# Designing a minibinder against an enoyl-CoA hydratase/isomerase

The target is an enoyl-CoA hydratase/isomerase from Eurotiomycetidae.

Target sequence: MSKMRIPLQIPMASILYVPCHKRVKLVVFLTSTDGSKMLYTILDFPYPTIALLTGHTFGGACPFALCHDYRVMNSKRGFISMPPVNLGLHFDGIGALPRLKLGPKVARKMLLEAHRWTGKEALQDGIVDAIAEPEQMFDVSMDLAQKWAPKAKMGVYGTLRAELWGEAIKKFQRISYVHSRETSTAAKVKI

Starting binder: MLDENYESDDGKRVHAYQDGDPAVIELYEPGEDEPRIEIEVYSGNDEEGLRSIIDQAVDYWLSR

Computed backbone of the complex, before any changes:
Amino acid sequence: MSKMRIPLQIPMASILYVPCHKRVKLVVFLTSTDGSKMLYTILDFPYPTIALLTGHTFGGACPFALCHDYRVMNSKRGFISMPPVNLGLHFDGIGALPRLKLGPKVARKMLLEAHRWTGKEALQDGIVDAIAEPEQMFDVSMDLAQKWAPKAKMGVYGTLRAELWGEAIKKFQRISYVHSRETSTAAKVKI
Amino acid sequence: MLDENYESDDGKRVHAYQDGDPAVIELYEPGEDEPRIEIEVYSGNDEEGLRSIIDQAVDYWLSR
């Protein structure tokens, strides 16, 4: 039975488009996200969000990737895999984003079978919106950001996202807080 | 501290600087005092990742 030890240190970037009058502002996060505030900040962001999956997207990085509106994945290397079933892990809300954003068969493969997707497979299964070679991932992501940024202009993009995925947003706010407290409590008990 | 400037033959500019987190990458059209695109990069001590984003932003902007 395979288990995921500590996730590999894998570069992952987010592009968060922020329109201003004559210009564009982007926010990029490079580190693997396991903090509660990063997950809900992305879900609650009022403009389109794009995740760049440059390497492996394992474990907790999967909720982070799925929090974004769009995903661009490296076509040459890296896998997406969310193996809590292999690790005996569960927390309330772990299935919210797979259920809401993926087809039922893909969500089953992700949560119950711990499948490992390449970029090509992930595109085919609708997990990611584009794949690109590493040198083109920034360009593809900028093109996506610029294509969809106008939809945020009228000020309701975040409100409509909440209609789509508000259940997941609320669960991730609770999960991030609870997970951090439970982890801290377990560490204190071991001492 | 990071403070880099790049310019194309037609006057497009990229200014990448960092004094803590985030790093900032500013993309300018020729002759403009304000950037058309501003990128904040929260690198979390991933210096190679930050370098990669800066290089890609420079290539993106100066090649267009």
């Amino acid at each position: 039975m395979s288990k995921m030890r500590i996730p590999l240190q894998i570069p992952m970037a987010s592009i968060l488009y922020v329109p201003c009058h004559k210009r564009v502002k982007l926010v990029v996060f490079l580190t693997s996200t396991d903090g509660s505030k990063m997950l809900y900040t992305i879900l609650d962001f009022p403009y389109p969000t794009i995740a760049l999956l440059t390497g492996h997207t394992f474990g907790g990085a999967c909720p982070f990737a799925l929090c974004h509106d769009y995903r661009v994945m490296n076509s040459k290397r890296g896998f997406i895999s969310m193996p809590p079933v292999n690790l005996g892990l569960h927390f309330d809300g772990i299935g919210a984003l797979p259920r809401l954003k993926l087809g039922p068969k893909v969500a089953r493969k992700m949560l119950l079978e711990a499948h490992r997707w390449t970029g090509k497979e992930a595109l085919q299964d609708g997990i990611v919106d584009a794949i690109a070679e590493p040198e083109q991932m920034f360009d593809v992501s900028m093109d996506l950001a610029q294509k969809w940024a106008p939809k945020a202009k009228m000020g309701v993009y975040g409100t409509l996202r909440a209609e789509l995925w508000g259940e997941a947003i609320k669960k991730f706010q609770r999960i991030s807080y609870v997970h951090s407290r439970e982890t801290s409590t377990a560490a204190k008990v071991k001492i | 501290m990071l403070d880099e400037n790049y310019e194309s033959d037609d006057g497009k500019r990229v200014h990448a600087y960092q004094d803590g987190d985030p790093a900032v990458i500013e993309l300018y059209e020729p002759g403009e005092d304000e950037p058309r695109i501003e990128i904040e990069v929260y690198s979390g001590n991933d210096e190679e990742g930050l370098r990669s984003i800066i290089d890609q932003a420079v290539d993106y902007w100066l090649s267009r």

Every structure and binding outcome described here is computed, and none is measured.

## Design 1: G44D/Q56E

If we introduce G44D/Q56E, should we expect the starting binder to improve?

Result: No, expect no meaningful change. The starting binder has no reliably modelled position on the target. Here its helix residue E56 forms a salt bridge with target R5 and rests against target F138, while loop residue D44 only grazes target S32. The opposite charges suit each other but bring no overall gain, so the start remains the running best.

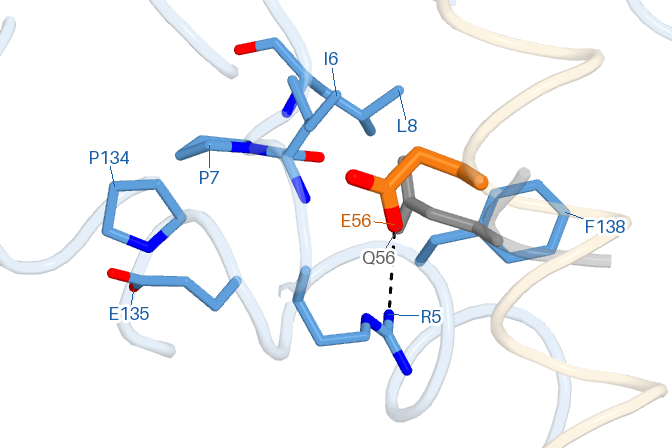
Q56E near target R5 and F138, with the old side chain gray, the new one orange and target residues blue. The close-ups each come from a single predicted structure, whose polar contacts are dashed; a bond that most other predictions lack is treated as absent in the text.

## Design 2: V41P/Y42K

True or false: V41P/Y42K would outperform the running best in binding the target.

Result: False, it is predicted to underperform. Both swaps sit in the binder's fourth strand, and there are no trustworthy contacts to compare. Proline lacks a backbone hydrogen-bond donor and lysine replaces an aromatic ring, so either could be costly.

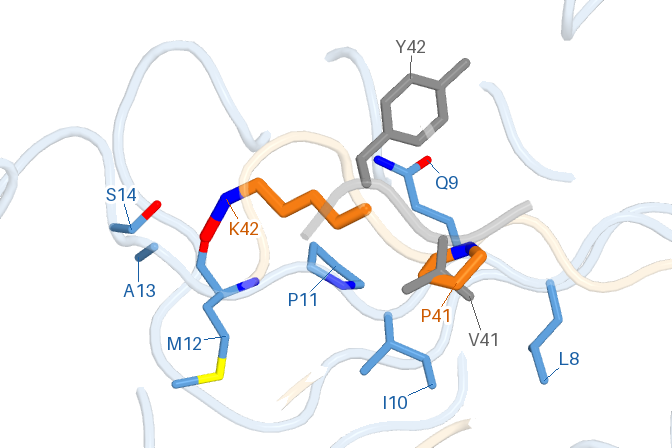
V41P/Y42K near target residues L8 to S14, with the old binder laid onto the new pose.

## Design 3: I37H/I39V

Does I37H/I39V weaken the interaction with the target?

Result: No, the predicted interaction is essentially unaffected. One isoleucine of the binder's fourth strand becomes more polar and the other smaller. Neither version finds a definite place on the target, so the tie says little about what these positions need.

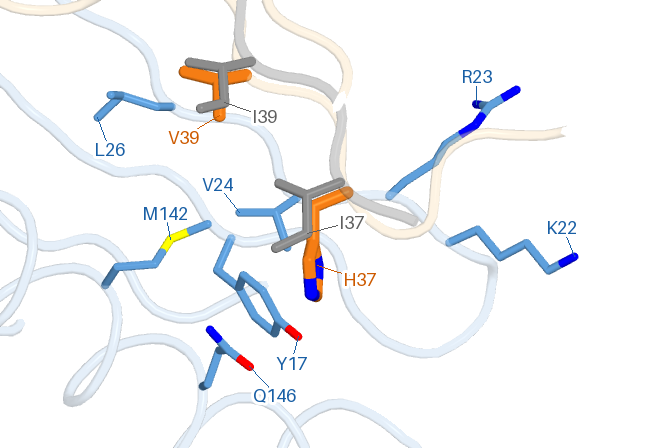
I37H/I39V near target V24, L26 and M142.

## Design 4: S43F/D46L

Can you say whether the binder attaches better after S43F/D46L?

Result: It is predicted to attach less well. Two polar residues in a binder loop turn hydrophobic, and the placement stays uncertain. They may be left exposed to water, though no contacts confirm this.

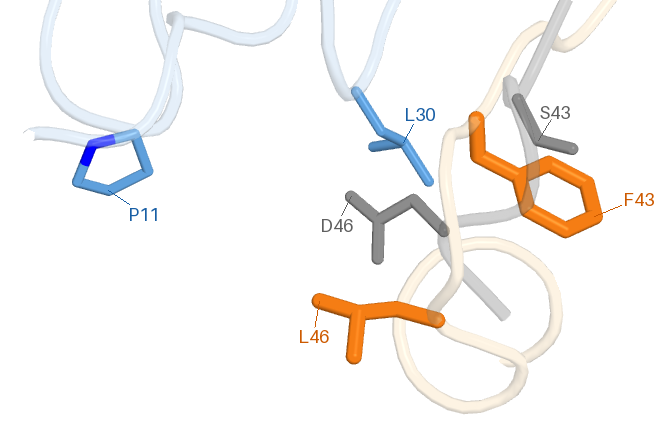
S43F/D46L near target P11 and L30.

## Design 5: Y42P/A57L

Does Y42P/A57L improve complementarity at the interface?

Result: No, predicted binding worsens. Proline may distort the binder's fourth strand, and leucine may be too bulky at helix position 57. Without a dependable model of the complex, both remain guesses.

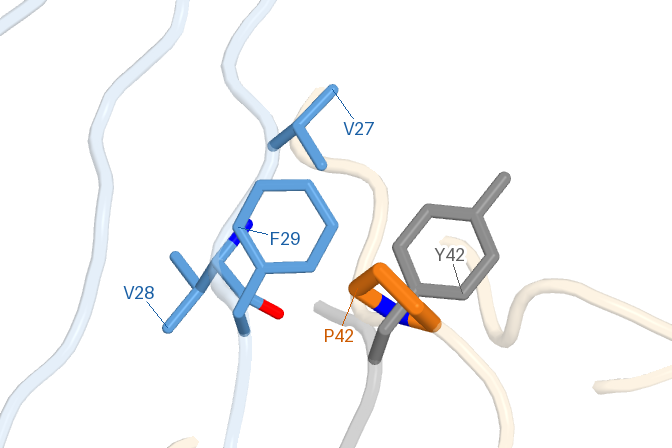
Y42P near target V27, V28 and F29.

## Design 6: E38T/G44D

We need a binder at least as good as the running best. Does E38T/G44D clear that bar?

Result: Yes, it roughly matches it in predicted binding. A negative charge leaves the binder's fourth strand and another appears in the following loop, with no clear docking arrangement emerging. We keep the starting sequence.

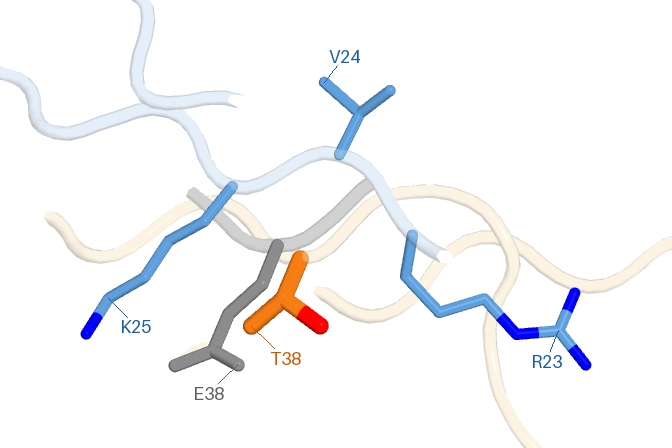
E38T near target R23, V24 and K25.

## Design 7: P35E/S43Y

Should we expect the binder to improve with P35E/S43Y?

Result: No, expect about the same binding. This design does settle onto the target, with the ring of binder Y43 against target L30 and binder E35 just reaching target K22. An aromatic ring is a reasonable partner for leucine, but these loop contacts yield no net advantage, and neither swap is kept.

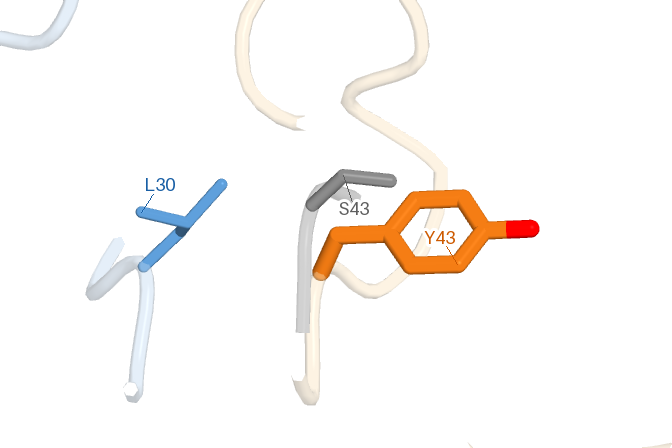
S43Y beside target L30.

## Design 8: I37R/L50F

True or false: I37R/L50F would bind the target better than the running best.

Result: False, it is expected to do worse. The binder's fourth strand trades a hydrophobic side chain for a charged one, and its helix takes on a larger ring. The complex is too uncertain to show which matters.

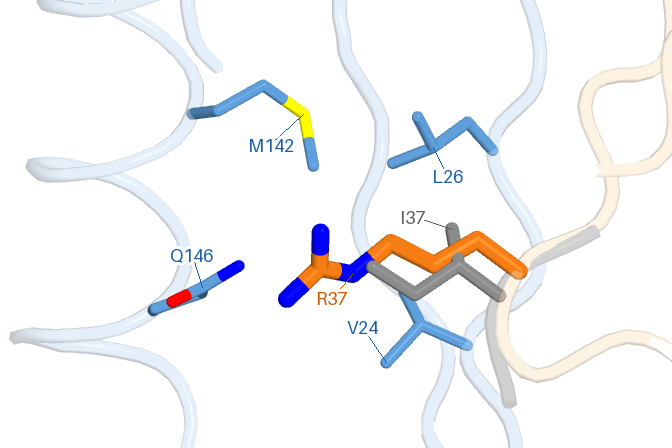
I37R near target V24, L26, M142 and Q146.

## Design 9: E40R/A57P

Does E40R/A57P weaken the interaction?

Result: Yes, it weakens the predicted interaction. A charge reverses on the binder's fourth strand and a proline enters its helix. No reliable contacts explain the decline, but proline's tendency to break helices makes it a plausible cause.

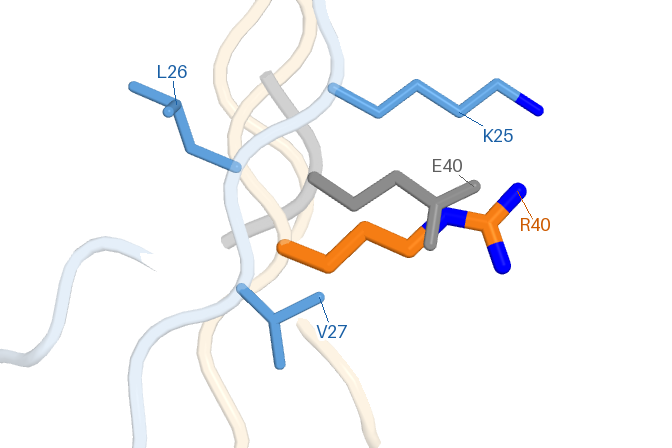
E40R near target K25, L26 and V27.

## Design 10: E40I/A57V

Would you say the binder attaches better after E40I/A57V?

Result: No, it is computed to attach less well, again without a settled position. The binder's strand loses a charge, and its helix gains valine, which generally suits helices less than alanine does. Either swap could contribute.

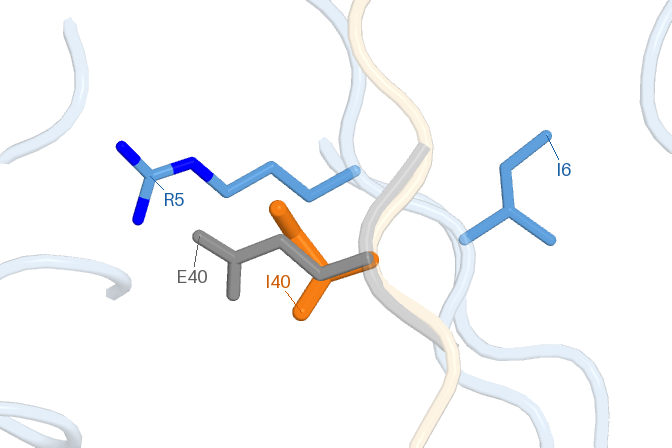
E40I near target R5 and I6, with the old binder laid onto the new pose.

## Design 11: E40R/V41I

Does E40R/V41I make the binder a better fit for the target?

Result: No, predicted binding is about unchanged, and these strand swaps leave the placement unresolved. Since E40R appears here without a net penalty, A57P looks the likelier problem in design 9. The start is still the running best.

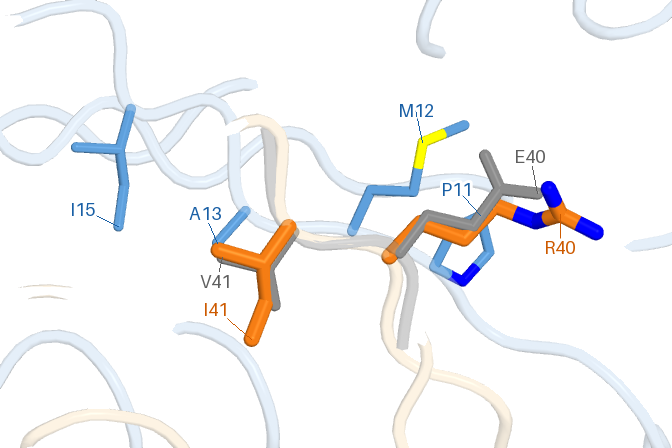
E40R/V41I near target P11, M12, A13 and I15, with the old binder laid onto the new pose.

## Design 12: A57S/R64K

Is A57S/R64K at least as good as the running best?

Result: Yes, and it is predicted to surpass it by a wide margin. The binder now takes a well-defined position. Its helix residue S57 lies against target F138, and its terminal K64 forms a salt bridge with target D143.

Serine may be small enough to let the helix approach that ring, which would fit the declines in designs carrying leucine, proline or valine here. Yet alanine is also small and arginine also positive, so the contacts do not fully explain the gain, and neither swap earns credit alone. Both carry forward in the new running best.

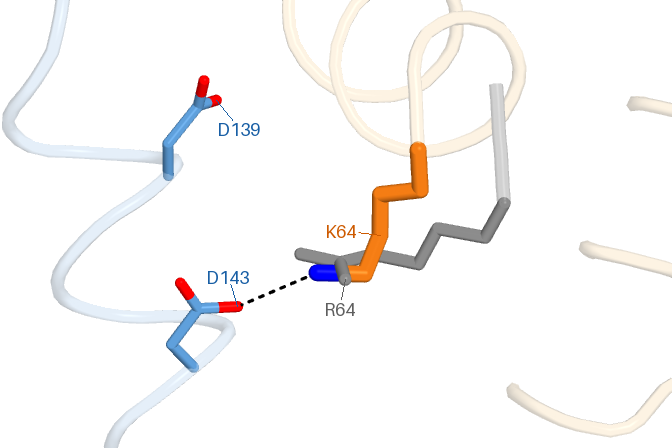
R64K near target D139 and D143.

## Design 13: S43L/L50R

If we add S43L/L50R, should we expect an improvement?

Result: No, expect a large decline. In the running best, binder loop residue S43 and helix residue L50 each lightly brush target L30. After the swaps, the binder can no longer be placed reliably. A charge beside that hydrophobic residue may be unfavorable, or losing L50 may disturb the binder's own fold, although S43L could share the blame.

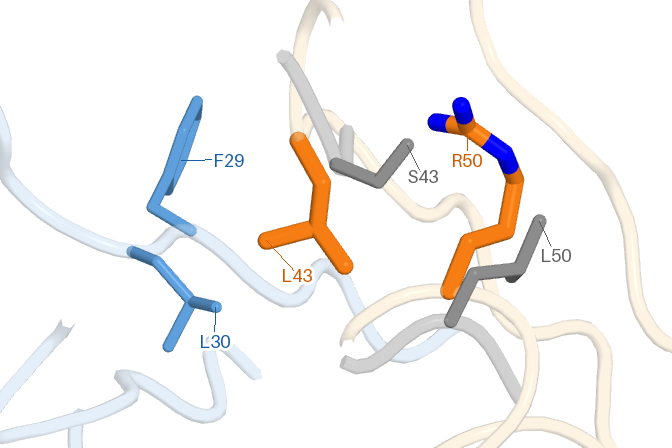
S43L/L50R near target F29 and L30.

## Design 14: E34R/Q56I

Does E34R/Q56I loosen the binder's hold on the target?

Result: Yes, the modelled interaction weakens. Binder loop residue E34 forms a salt bridge with target R23, whereas the like-charged R34 hardly meets it. In the binder's helix, Q56 lies on target F138, but I56 lies on target P7.

The whole binder shifts. Its I39, I53 and Y60 gain contacts with target L26, P7 and K3 respectively, while its P35 leaves target R23 and its I37 and I39 leave target M142. The new contacts apparently fail to make up for the old, and we keep design 12.

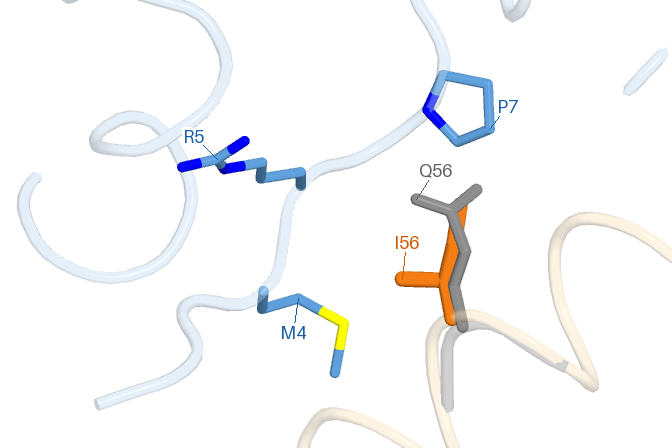
Q56I near target M4, R5 and P7, with the old binder laid onto the new pose.

## Design 15: P35I/E38Q

Can you tell whether P35I/E38Q helps the binder attach?

Result: It is predicted to attach less well. Binder Q38 keeps the backbone hydrogen bonds that E38 makes with target V24 and L26, but the neutral amide cannot keep the salt bridge to target R23. In the binder's loop, P35 nestles against that same arginine, while I35 only skims target K22 and R23.

The binder also moves: its I39 gains target F138, but its I53 loses target L30 and its S57 loses target F138. As in design 14, a poorer fit around target R23 is a plausible cause. Neither swap is kept.

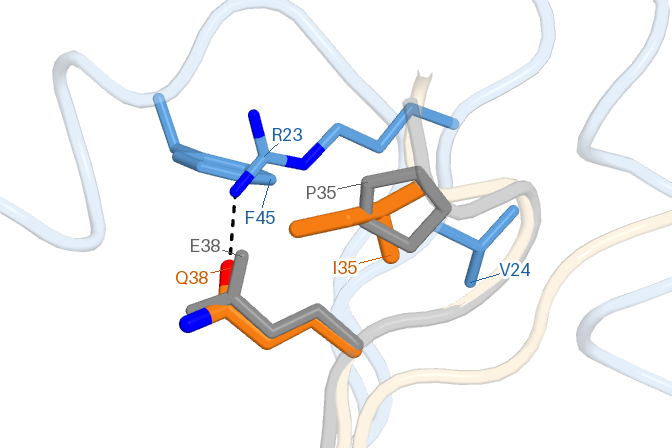
P35I/E38Q near target R23, V24 and F45, with the old binder laid onto the new pose.

## Design 16: R36K/V58Y

Does R36K/V58Y improve complementarity with the target?

Result: Yes, predicted binding improves. On the binder's fourth strand, K36 makes the same backbone hydrogen bond to target V24 as R36 does. Helix position 58 has no consistent target contact as either valine or tyrosine.

The new contact lies elsewhere, as binder E38 now presses against target R23. The swapped residues' own contacts do not explain the improvement, so the effect may be indirect. Both swaps join the running best.

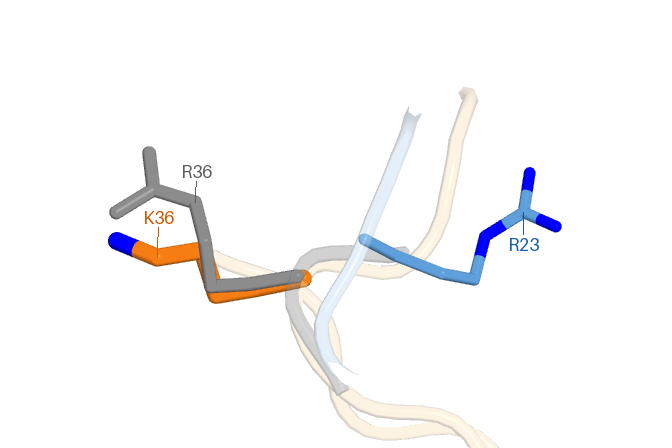
R36K beside target R23.

## Design 17: D46N/I53M

Suppose we must at least match the running best. Does D46N/I53M clear that bar?

Result: Yes, it is predicted to surpass it. Binder helix residue I53 sits against target I10, L30 and F138; M53 keeps I10 and F138 and reaches V28 in place of L30. In the binder's loop, D46 grazes target P11, and N46 grazes target T31 as well.

Elsewhere, binder E38 gains contact with target K25 and binder I39 with target F138, while binder V41 leaves target V28. Flexible methionine may fit this hydrophobic patch better, though its effect cannot be separated from that of D46N. The salt bridge from binder K64 to target D143 also disappears, suggesting that it is dispensable. This design becomes the running best.

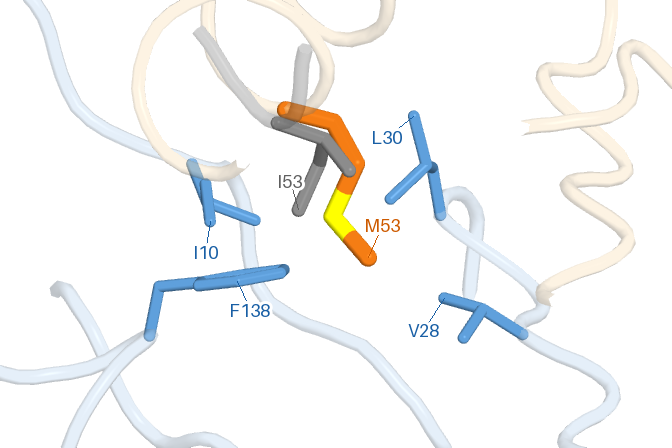
I53M among target I10, V28, L30 and F138.

## Design 18: E38K/L50R

If we introduce E38K/L50R, should we expect the binder to improve?

Result: No, expect a large decline. Binder E38 lies against target R23 and K25, forms a salt bridge with R23, and pairs its backbone with target V24 and L26. K38 holds none of these contacts, plausibly because the two basic target residues repel it. Binder R50 also lacks the light contact that L50 makes with target L30.

As the binder shifts, its E34 and P35 lose their hold on target R23, and its S52 loses a hydrogen bond to the backbone of target Q9. L50R also appears in the steep decline of design 13, so the charge reversal may not be solely responsible. Neither swap is kept.

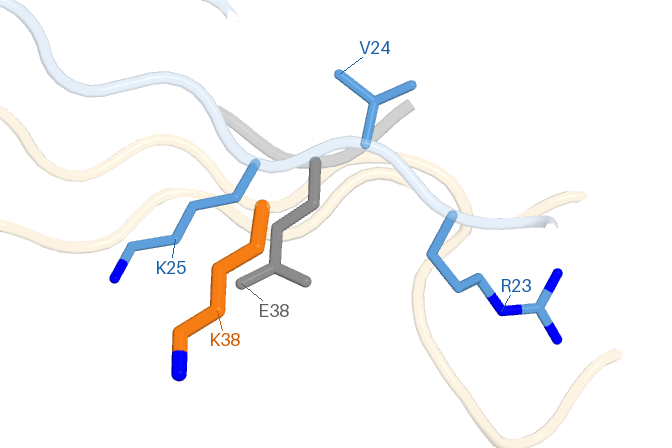
E38K near target R23, V24 and K25.

## What this target wants from a binder

The best overall is design 17, which carries R36K/D46N/I53M/A57S/V58Y/R64K and is predicted to bind far better than the start, with a confidently modelled interface.

Final binder: MLDENYESDDGKRVHAYQDGDPAVIELYEPGEDEPKIEIEVYSGNNEEGLRSMIDQSYDYWLSK

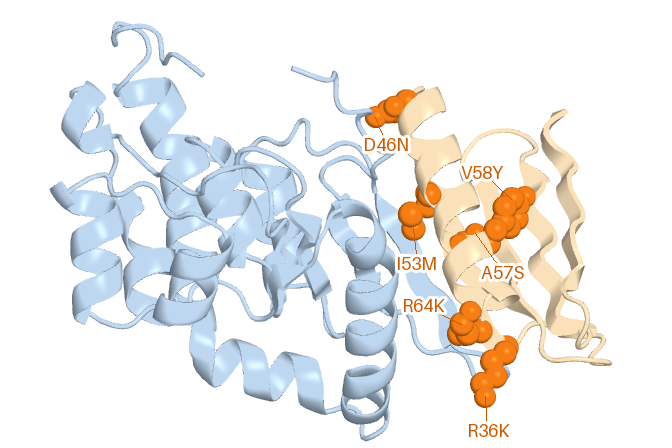
The final complex, with the target pale blue, the binder pale orange and side chains that differ from the start as orange spheres.

The predictions favor a binder strand paired with a target strand. Binder K36, E38, E40 and Y42 form a ladder of backbone hydrogen bonds along target V24, L26, V28 and L30. Acidic side chains suit the basic residues alongside: binder E34 and E38 pair with target R23, which binder P35 also touches, and binder E40 pairs with target K25.

The favored strand also supplies hydrophobic side chains. Binder I37 and I39 together cover target V24, L26, F138 and M142, binder V41 meets target L30, and aromatic binder Y42 lies on target V27 and F29.

The binder's helix gathers around target F138, with a flexible hydrophobic M53, a polar Q56, a small S57 and an aromatic Y60. That tyrosine also hydrogen-bonds to target D143 and Q146, while binder S52 bonds to the backbone of target Q9.

The predictions argue against proline in this strand or helix, losing the acids at binder positions 34 and 38, and larger side chains at 57. Both designs with arginine at binder position 50 fare especially badly. Because every swap comes paired with another, these single-position preferences remain inferences.